# Shaping a nanobody against HisH

A binder for this site on HisH, a subunit of imidazole glycerol phosphate synthase, faces a mixed surface. Exposed hydrophobic side chains lie beside lysines and polar loops, so it must cover the greasy parts without leaving charged groups cut off from water or a partner.

Target sequence: MVKALIVDYAAGNLFSIIKAFKYIGIDPIVSNNPKDWEKADLLVFPGQGNFSQAMLNLRNEEKDAIFRELLRKKPFLGICLGMQILFEESEEAPGVPGFGLFKGKVKKIPVNKIPHLGWNEVDLKRESTFFKNIPNRSFFYFVHSYYVDTKEDIIYGFTEYGIAFPSFIVKDNIIGVQFHPEKSSDKGVKFLSNVLEEIQKC

Starting nanobody: QLQLVESGGGLVQAGGSLRLSCTASGSTGDMGWFRQGPGKEREFVAYIDSSGSLTYYADSVKGRFTISRDNAKNTLYLQMNSLKSEDTAVYYCAAVTFENYDTYVWGKGTRVTVSS

Predicted structure:
């Protein structure tokens, strides 16, 4: 059985992701203890709160070093904010560096109506087993005011809201989504199930 | 505006029991308990869905704590048995609403002190 661990960083909304995993038959581990993170088969960073608070909660020197090592080798799913913290910095939190795993900056969506709130399509430009049996341009739930601007060759899917922004990225052990699969009904549950299935194959 | 008020905290001897309550000013969706011990970060304790049928507990409290809710009274409970000194914390009630299920509404907290 895949050990999925939800990182409890004190500011995230854990309820939806717990509910989603239990619905697919997985009892997740919820922990803020870095020693537990090392034992997980999949780390899940649920996307709630702001960039500054997330980085502050993870900036404890013990947690920072362990988290950075785990990002390099352990399967990781970053949801919304959890995708954004993988980049160098954010306009949401000037002067607060992200983890910088990928080059790029998180920017405010350049439209008047923010947050981008509701259901929207994910337009896949590259094939992915994480979207197995999920039709292209399926609808997922979004709630965010900032997006990732990157030139890294990691973008698998885009979403249109005033601009086209990366909504699905993959590189090695890292999966990032701007949408909330835990709030995206059957398609979101299928996405999470596909992630777990791929982890089990390794 | 939804308000959450915790009660039931206090001083209790190790091995003892305590029951916390959280009264909401109106209907809520999913609810849970968090706690913050001295010099520690706030951490997840327990979760219950809007119907009261789905529960989930942090490993540190499994088998000792029981979460429940009474939707007719808009009240969430946490029964804490076999208390340990590491359970000493301020306990916070959290809820999401059907209007805004993306963020928690937080209570002000109730202090639990477990003496040896």
């Amino acid at each position: 059985m895949v050990k999925a661990l939800i990182v409890d960083y004190a500011a995230g909304n854990l309820f939806s992701i717990i509910k989603a995993f239990k619905y697919i038959g997985i009892d997740p581990i919820v922990s803020n203890n870095p020693k537990d993170w090392e034992k997980a088969d999949l780390l899940v960073f649920p996307g709630q709160g702001n960039f500054s608070q997330a980085m502050l909660n993870l900036r404890n020197e013990e947690k920072d070093a362990i988290f950075r090592e785990l990002l390099r080798k352990k399967p990781f799913l970053g949801i919304c904010l959890g995708m954004q913290i993988l980049f160098e910095e954010s306009e949401e939190a000037p002067g607060v560096p992200g983890f910088g795993l990928f080059k790029g900056k998180v920017k405010k969506i350049p439209v008047n109506k923010i947050p981008h709130l509701g259901w929207n399509e994910v337009d896949l430009k590259r094939e992915s087993t994480f979207f197995k049996n999920i039709p292209n341009r399926s609808f997922f739930y979004f709630v965010h005011s900032y997006y990732v601007d990157t030139k890294e060759d990691i973008i698998y899917g885009f979403t249109e809201y005033g601009i086209a922004f990366p909504s699905f990225i993959v590189k090695d052990n890292i999966i990032g989504v701007q949408f909330h699969p835990e709030k995206s009904s059957d398609k979101g549950v299928k996405f999470l199930s596909n992630v777990l299935e791929e982890i089990q194959k390794c | 505006q939804l308000q959450l008020v915790e009660s039931g905290g206090g001083l209790v001897q190790a091995g003892g029991s305590l029951r916390l309550s959280c009264t909401a000013s109106g209907s809520t969706g999913d609810m849970g308990w968090f706690r913050q011990g001295p010099g520690k970060e706030r951490e997840f304790v327990a979760y219950i869905d809007s119907s009261g049928s789905l529960t989930y507990y942090a490993d540190s409290v499994k088998g000792r704590f029981t979460i429940s809710r009474d939707n007719a009274k808009n009240t969430l409970y946490l029964q804490m048995n076999s208390l340990k000194s590491e359970d000493t914390a301020v306990y916070y009630c959290a809820a999401v609403t059907f209007e805004n299920y993306d963020t928690y509404v937080w209570g002000k907290g109730t202090r639990v002190t477990v003496s040896s």

All structures and changes in binding here come from computation, not measurement. Numbering is sequential along each chain and follows no antibody scheme. Edited residues always belong to the binder, and each trial is compared with the current lead, the best design so far.

## The central helix and neighboring loops

Trial 1. Tyr47 rests against Phe15 and Ile18 on a target helix. Would Y47V hurt how the binder sticks?

Result: Yes, it is predicted to hurt badly. No reliable bound structure emerges. Valine probably covers this hydrophobic patch less fully than an aromatic ring.

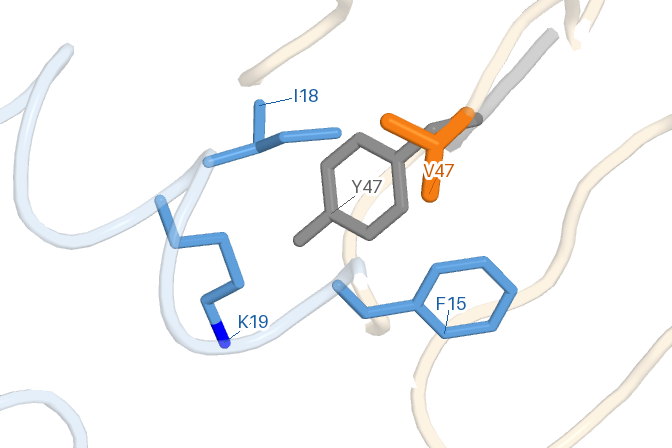
Y47V beside target Phe15, Ile18 and Lys19, with the old side chain gray, the new one orange and target residues blue. Only one of the repeated predictions is pictured each time, with dashes for its possible hydrogen bonds; the text goes by what most predictions agree on, which may be fewer bonds.

Trial 2. The backbone of Tyr101 hydrogen-bonds to target Asn13. Asp102 hydrogen-bonds to target Tyr141, touches Val143 and forms a salt bridge with Lys183. Does Y101F+D102N weaken binding?

Result: No, it strengthens predicted binding, and this becomes the current lead. Phe101 keeps the backbone bond. Asn102 loses the Tyr141 bond but still touches Val143 and hydrogen-bonds to Lys183, while binder Leu54 gains contact with target Lys19. A neutral amide may be cheaper to bury than a carboxylate, though neither edit can be credited separately.

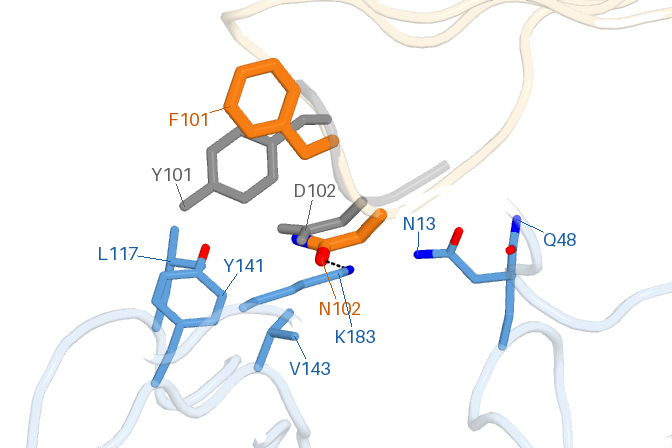
Y101F+D102N near target Asn13, Tyr141, Val143 and Lys183.

Trial 3. Asp30 touches target Phe15 and pairs with Lys19, while the Phe101 backbone bonds to target Asn13. Judge D30L+F101L: does binding drop?

Result: Yes, predicted binding drops sharply, and the binder cannot be placed with confidence. Losing the salt bridge or the ring could be responsible.

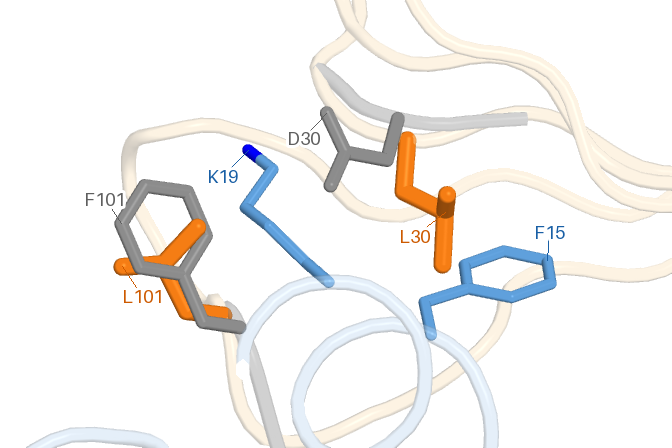
D30L+F101L overlaid on the earlier pose, with target Phe15 and Lys19.

Trial 4. Asn102 contacts target Val143 and Lys183. Pick the word for binding after N102Y: stronger or weaker?

Result: Much weaker in the prediction, with no dependable complex. Tyrosine may be too bulky for the space between these loops.

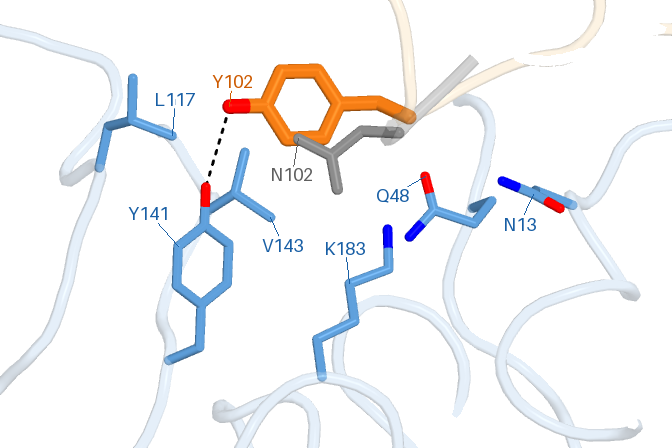
N102Y near target Tyr141, Val143 and Lys183.

Trial 5. Thr103 only grazes target Gln48. What would you expect T103N to do to binding, if anything?

Result: Probably nothing, as the prediction is about level, and the edit is not kept. Asn103 brushes target Asn13 and Gln48, apparently too lightly to matter.

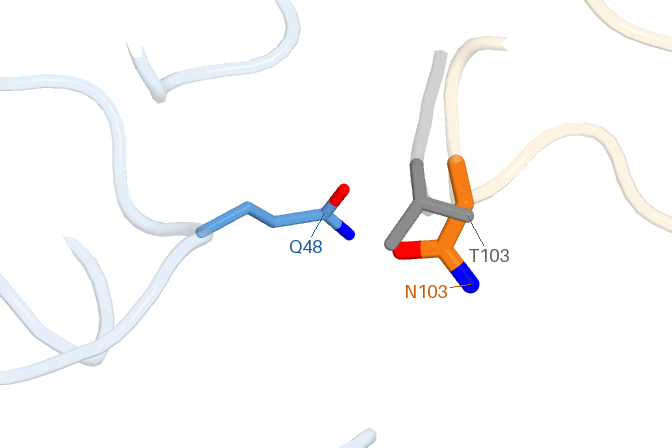
T103N beside target Gln48.

## Along the helix and its adjoining strand

Trial 6. Leu54 lies against target Lys19 and Lys22, and Val96 against target Phe15. Would L54I+V96L hurt binding?

Result: Yes, it is predicted to hurt. Leu96 adds contact with target Asn13, but Ile54 retains only Lys22. Isoleucine's earlier branching may fit less well, or the larger Leu96 may crowd its surroundings.

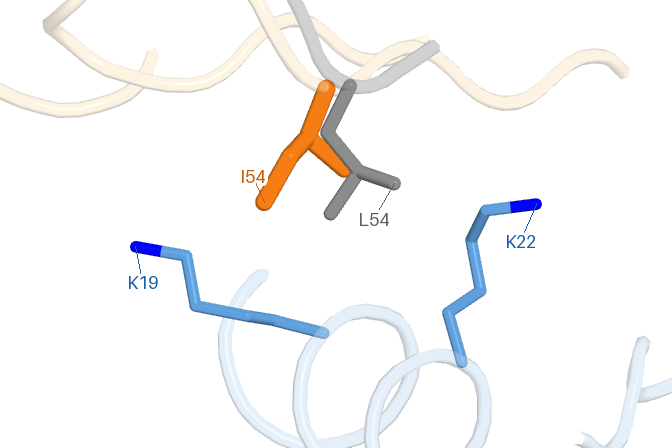
L54I beside target Lys19 and Lys22.

Trial 7. Tyr104 nestles against target Gly12, Asn13 and Phe15 and hydrogen-bonds to the backbone of Gly12 and Leu14. Does Y104E weaken binding?

Result: Yes, predicted binding is far weaker, and the placement becomes uncertain. Glutamate likely forfeits the ring's packing while bringing a charge that is costly to bury.

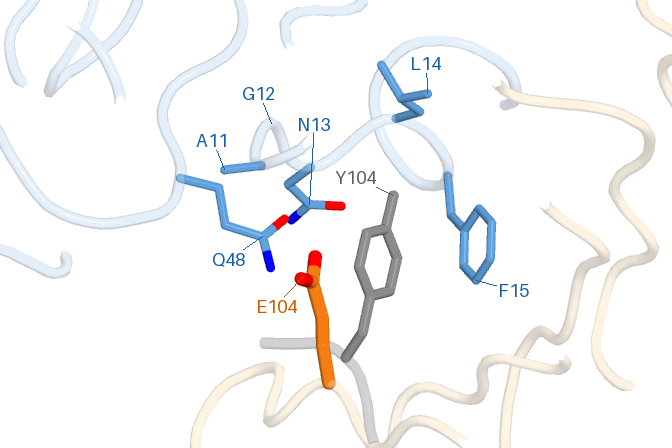
Y104E overlaid on the earlier pose, with target Gly12, Asn13, Leu14 and Phe15.

Trial 8. Tyr56 covers target Ile18, Pro28 and Val30 and bonds to the Pro28 backbone. Asn102 meets target Val143 and Lys183. Judge Y56R+N102G: does binding drop?

Result: Yes, computed binding drops steeply, leaving no trustworthy structure. Arginine adds positive charge near target lysines, and glycine removes a hydrogen-bonding side chain. Either could explain the loss.

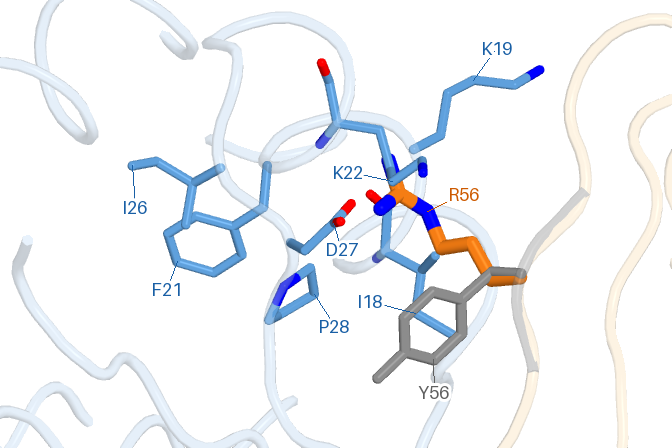
Y56R overlaid on the earlier pose, with target Ile18, Lys22, Asp27 and Pro28.

Trial 9. Tyr47 covers target Phe15 and Ile18, while Asp49 just reaches target Lys19. Is binding stronger or weaker with Y47A+D49L?

Result: Far weaker, by prediction, with no settled placement. Shrinking Tyr47 is a plausible cause given trial 1, although removing an acid near Lys19 may contribute.

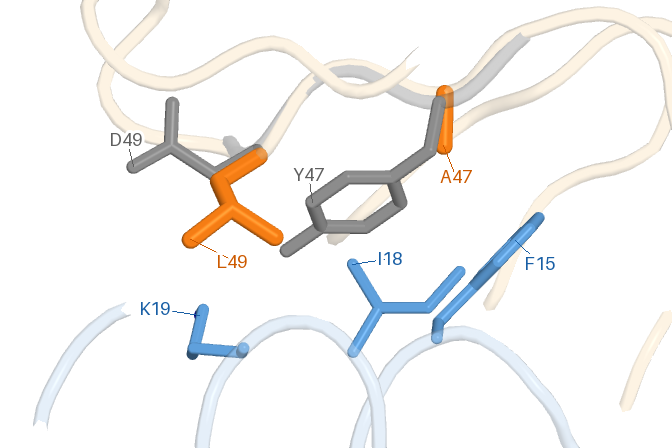
Y47A+D49L overlaid on the earlier pose, with target Phe15, Ile18 and Lys19.

Trial 10. Tyr56 contacts target Ile18, Pro28 and Val30, and Tyr104 the target stretch from Gly12 to Phe15. What would you expect Y56V+Y104K to do to binding?

Result: Probably weaken it greatly, and the prediction offers no reliable complex. Trial 7 suggests that losing Tyr104 could suffice, so this says little about valine at 56.

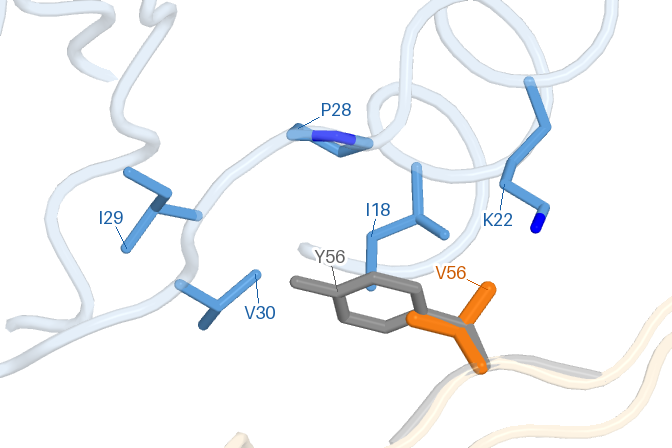
Y56V overlaid on the earlier pose, with target Ile18, Pro28 and Val30.

Trial 11. Tyr56 spans target Ile18 on the helix and Val30 on the strand, and bonds to the Pro28 backbone. Would Y56S hurt binding?

Result: No, it is actually predicted to help greatly, and this becomes the current lead. Ser56 trades those contacts for a hydrogen bond to target Asp27. Binder Lys62 forms a salt bridge with Asp27, and the binder's Thr55 backbone bonds to target Lys22, although binder Asn102 leaves target Val143. The small side chain may let this segment settle closer to polar partners.

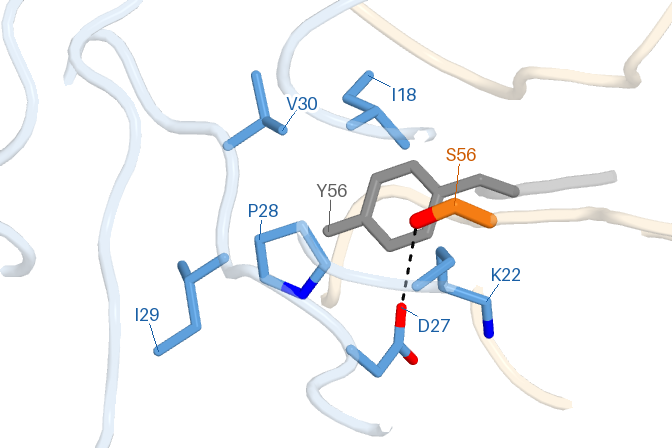
Y56S among target Ile18, Lys22, Asp27, Pro28 and Val30.

## The aromatic patch and its polar rim

Trial 12. Tyr104 sits against target Gly12, Asn13 and Phe15 and bonds to the Leu14 backbone. Does Y104R weaken binding?

Result: Yes, it does in the prediction. Arg104 forms a salt bridge with target Asp8, bonds to the Ala11 backbone and touches Leu14 and Phe15. Binder Glu41 and Ala94 gain contacts with target Asn32 and Phe15, respectively. These gains apparently cannot replace the fit of a rigid ring.

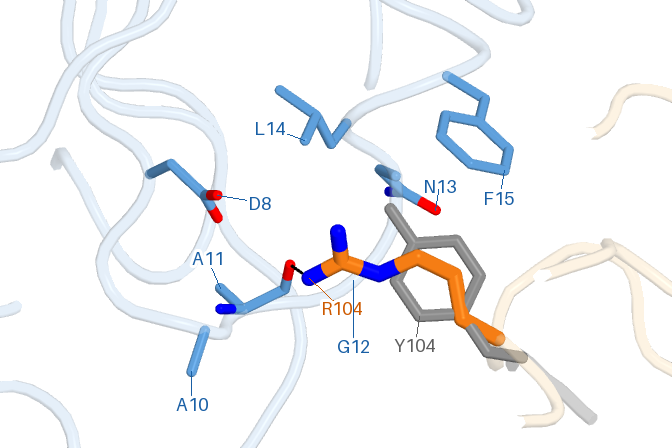
Y104R near target Asp8, Ala11, Leu14 and Phe15.

Trial 13. Asn102 hydrogen-bonds to target Lys183. Judge N102E: does binding drop?

Result: No, predicted binding holds steady, and Asn102 stays. Glu102 touches target Val143 instead of bonding to Lys183, perhaps an even exchange. Nearby opposite charges do not guarantee a salt bridge.

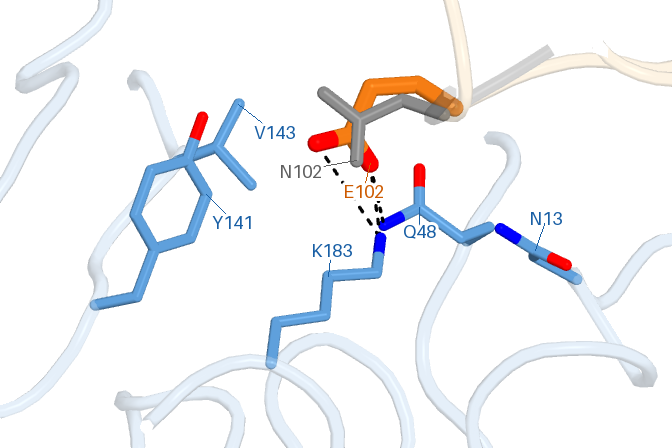
N102E near target Tyr141, Val143 and Lys183.

Trial 14. Tyr47 contacts target Phe15 and Ile18. Phe101 bonds through its backbone to target Asn13 and now also leans on Tyr141 and Lys183. Which word suits binding after Y47V+F101L: stronger or weaker?

Result: Weaker, as modelled. Val47 still reaches the same partners, and binder Asp30 adds packing against target Lys19, but Leu101 keeps only the backbone bond. Lost aromatic surface at either position may explain the decline.

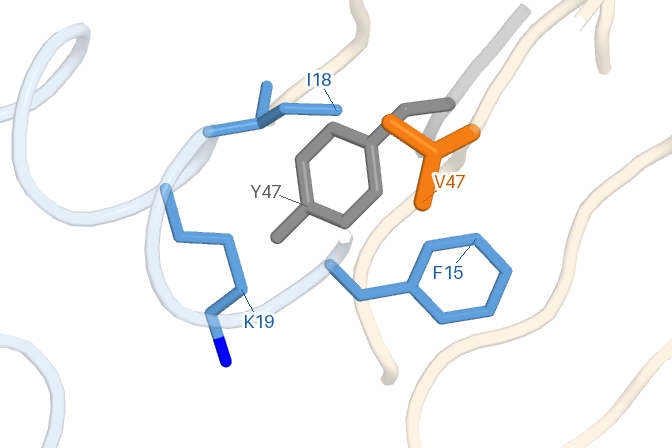
Y47V beside target Phe15, Ile18 and Lys19.

Trial 15. Asp30 touches target Phe15 and pairs with Lys19, while Leu54 lies along target Lys19 and Lys22. What effect on binding, if any, would you expect from D30W+L54H?

Result: A large weakening is predicted. The binder adopts a different pose, with Trp30 against target Leu117, Gly118, Trp119 and Tyr141, hydrogen-bonding to the last. His54 finds no consistent partner. Disrupting the contacts along the helix lysines may unseat the original arrangement.

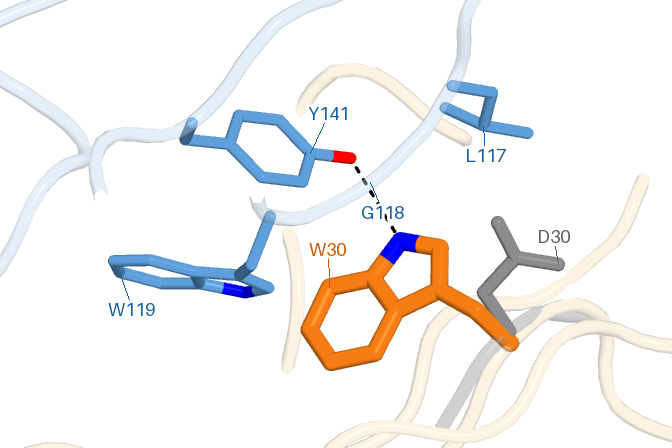
D30W with target Leu117, Gly118, Trp119 and Tyr141, the earlier binder overlaid on the variant's pose.

Trial 16. Thr55 bonds through its backbone to target Lys22. Would T55D hurt binding?

Result: No, the prediction shows no real effect, and Thr55 stays. Asp55 makes the same bond, which presumably depends little on the side chain.

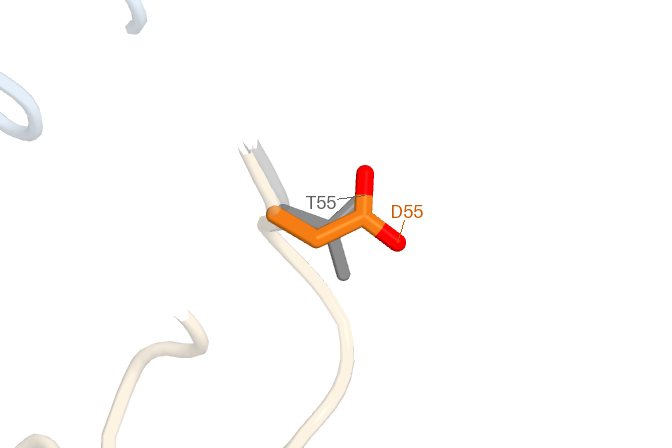
T55D, with no target residue near enough to draw.

Trial 17. Asp30 contacts target Phe15 and Lys19, and Asn102 bonds to target Lys183. Does D30E+N102K weaken binding?

Result: Yes, severely in the prediction, which yields no credible complex. Lys102 may repel Lys183, or the longer Glu30 may misalign the salt bridge to Lys19.

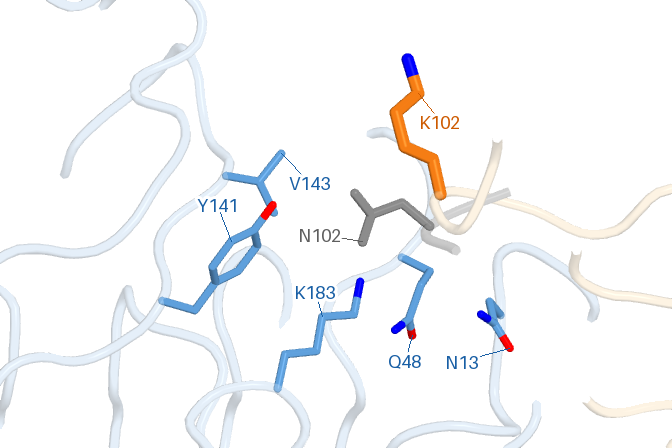
N102K near target Tyr141, Val143 and Lys183.

Trial 18. Met31 skims target Phe15, and Tyr104 fits against target Gly12 through Phe15. Judge M31W+Y104H: does binding drop?

Result: Yes, computed binding drops a long way. Trp31 also only skims Phe15. His104 touches Asn13 and Phe15 and hydrogen-bonds to Asn13, but loses Gly12 and the Leu14 backbone bond. Histidine may be too short, though the bulk of Trp31 could also disturb the binder.

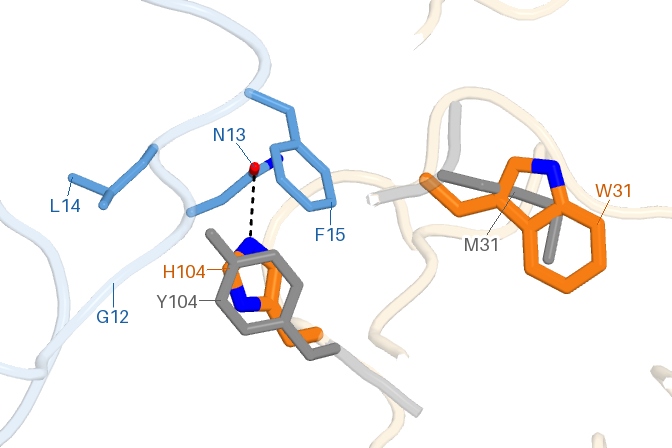
M31W+Y104H near target Gly12, Asn13, Leu14 and Phe15.

## The whole interface

The best design is the lead from trial 11, carrying Y56S+Y101F+D102N. It is predicted to bind far better than the starting nanobody, with a confidently modelled interface.

Final sequence: QLQLVESGGGLVQAGGSLRLSCTASGSTGDMGWFRQGPGKEREFVAYIDSSGSLTSYADSVKGRFTISRDNAKNTLYLQMNSLKSEDTAVYYCAAVTFENFNTYVWGKGTRVTVSS

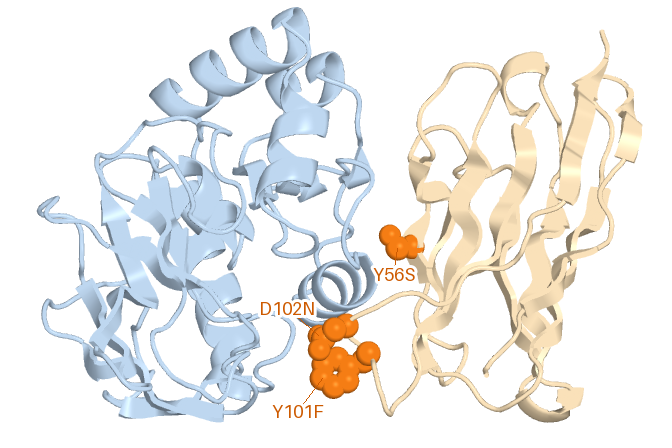
The final complex, with the target pale blue, the binder pale orange and side chains that differ from the start as orange spheres.

The predictions favor aromatic cover over target Leu14, Phe15 and Ile18. Binder Tyr47 and Tyr104 have the clearest support, since replacing either alone lowers predicted binding. Binder Phe34 and Phe44 share this patch, and Glu41 pairs with target Lys63, but these positions are untested.

Along the helix, the favored design retains binder Asp30 against target Lys19, Leu54 against target Lys19 and Lys22, and Val96 against target Phe15, though the evidence comes only from paired edits. At the rim, the predictions favor a small, polar serine at binder position 56, facing target Asp27. Near target Lys183, they favor binder Phe101 together with a modest polar side chain at 102, either asparagine or glutamate. They argue against shrinking Tyr47, placing a charge at 104 or putting a bulky ring at 102, and less certainly against lysine or glycine at 102.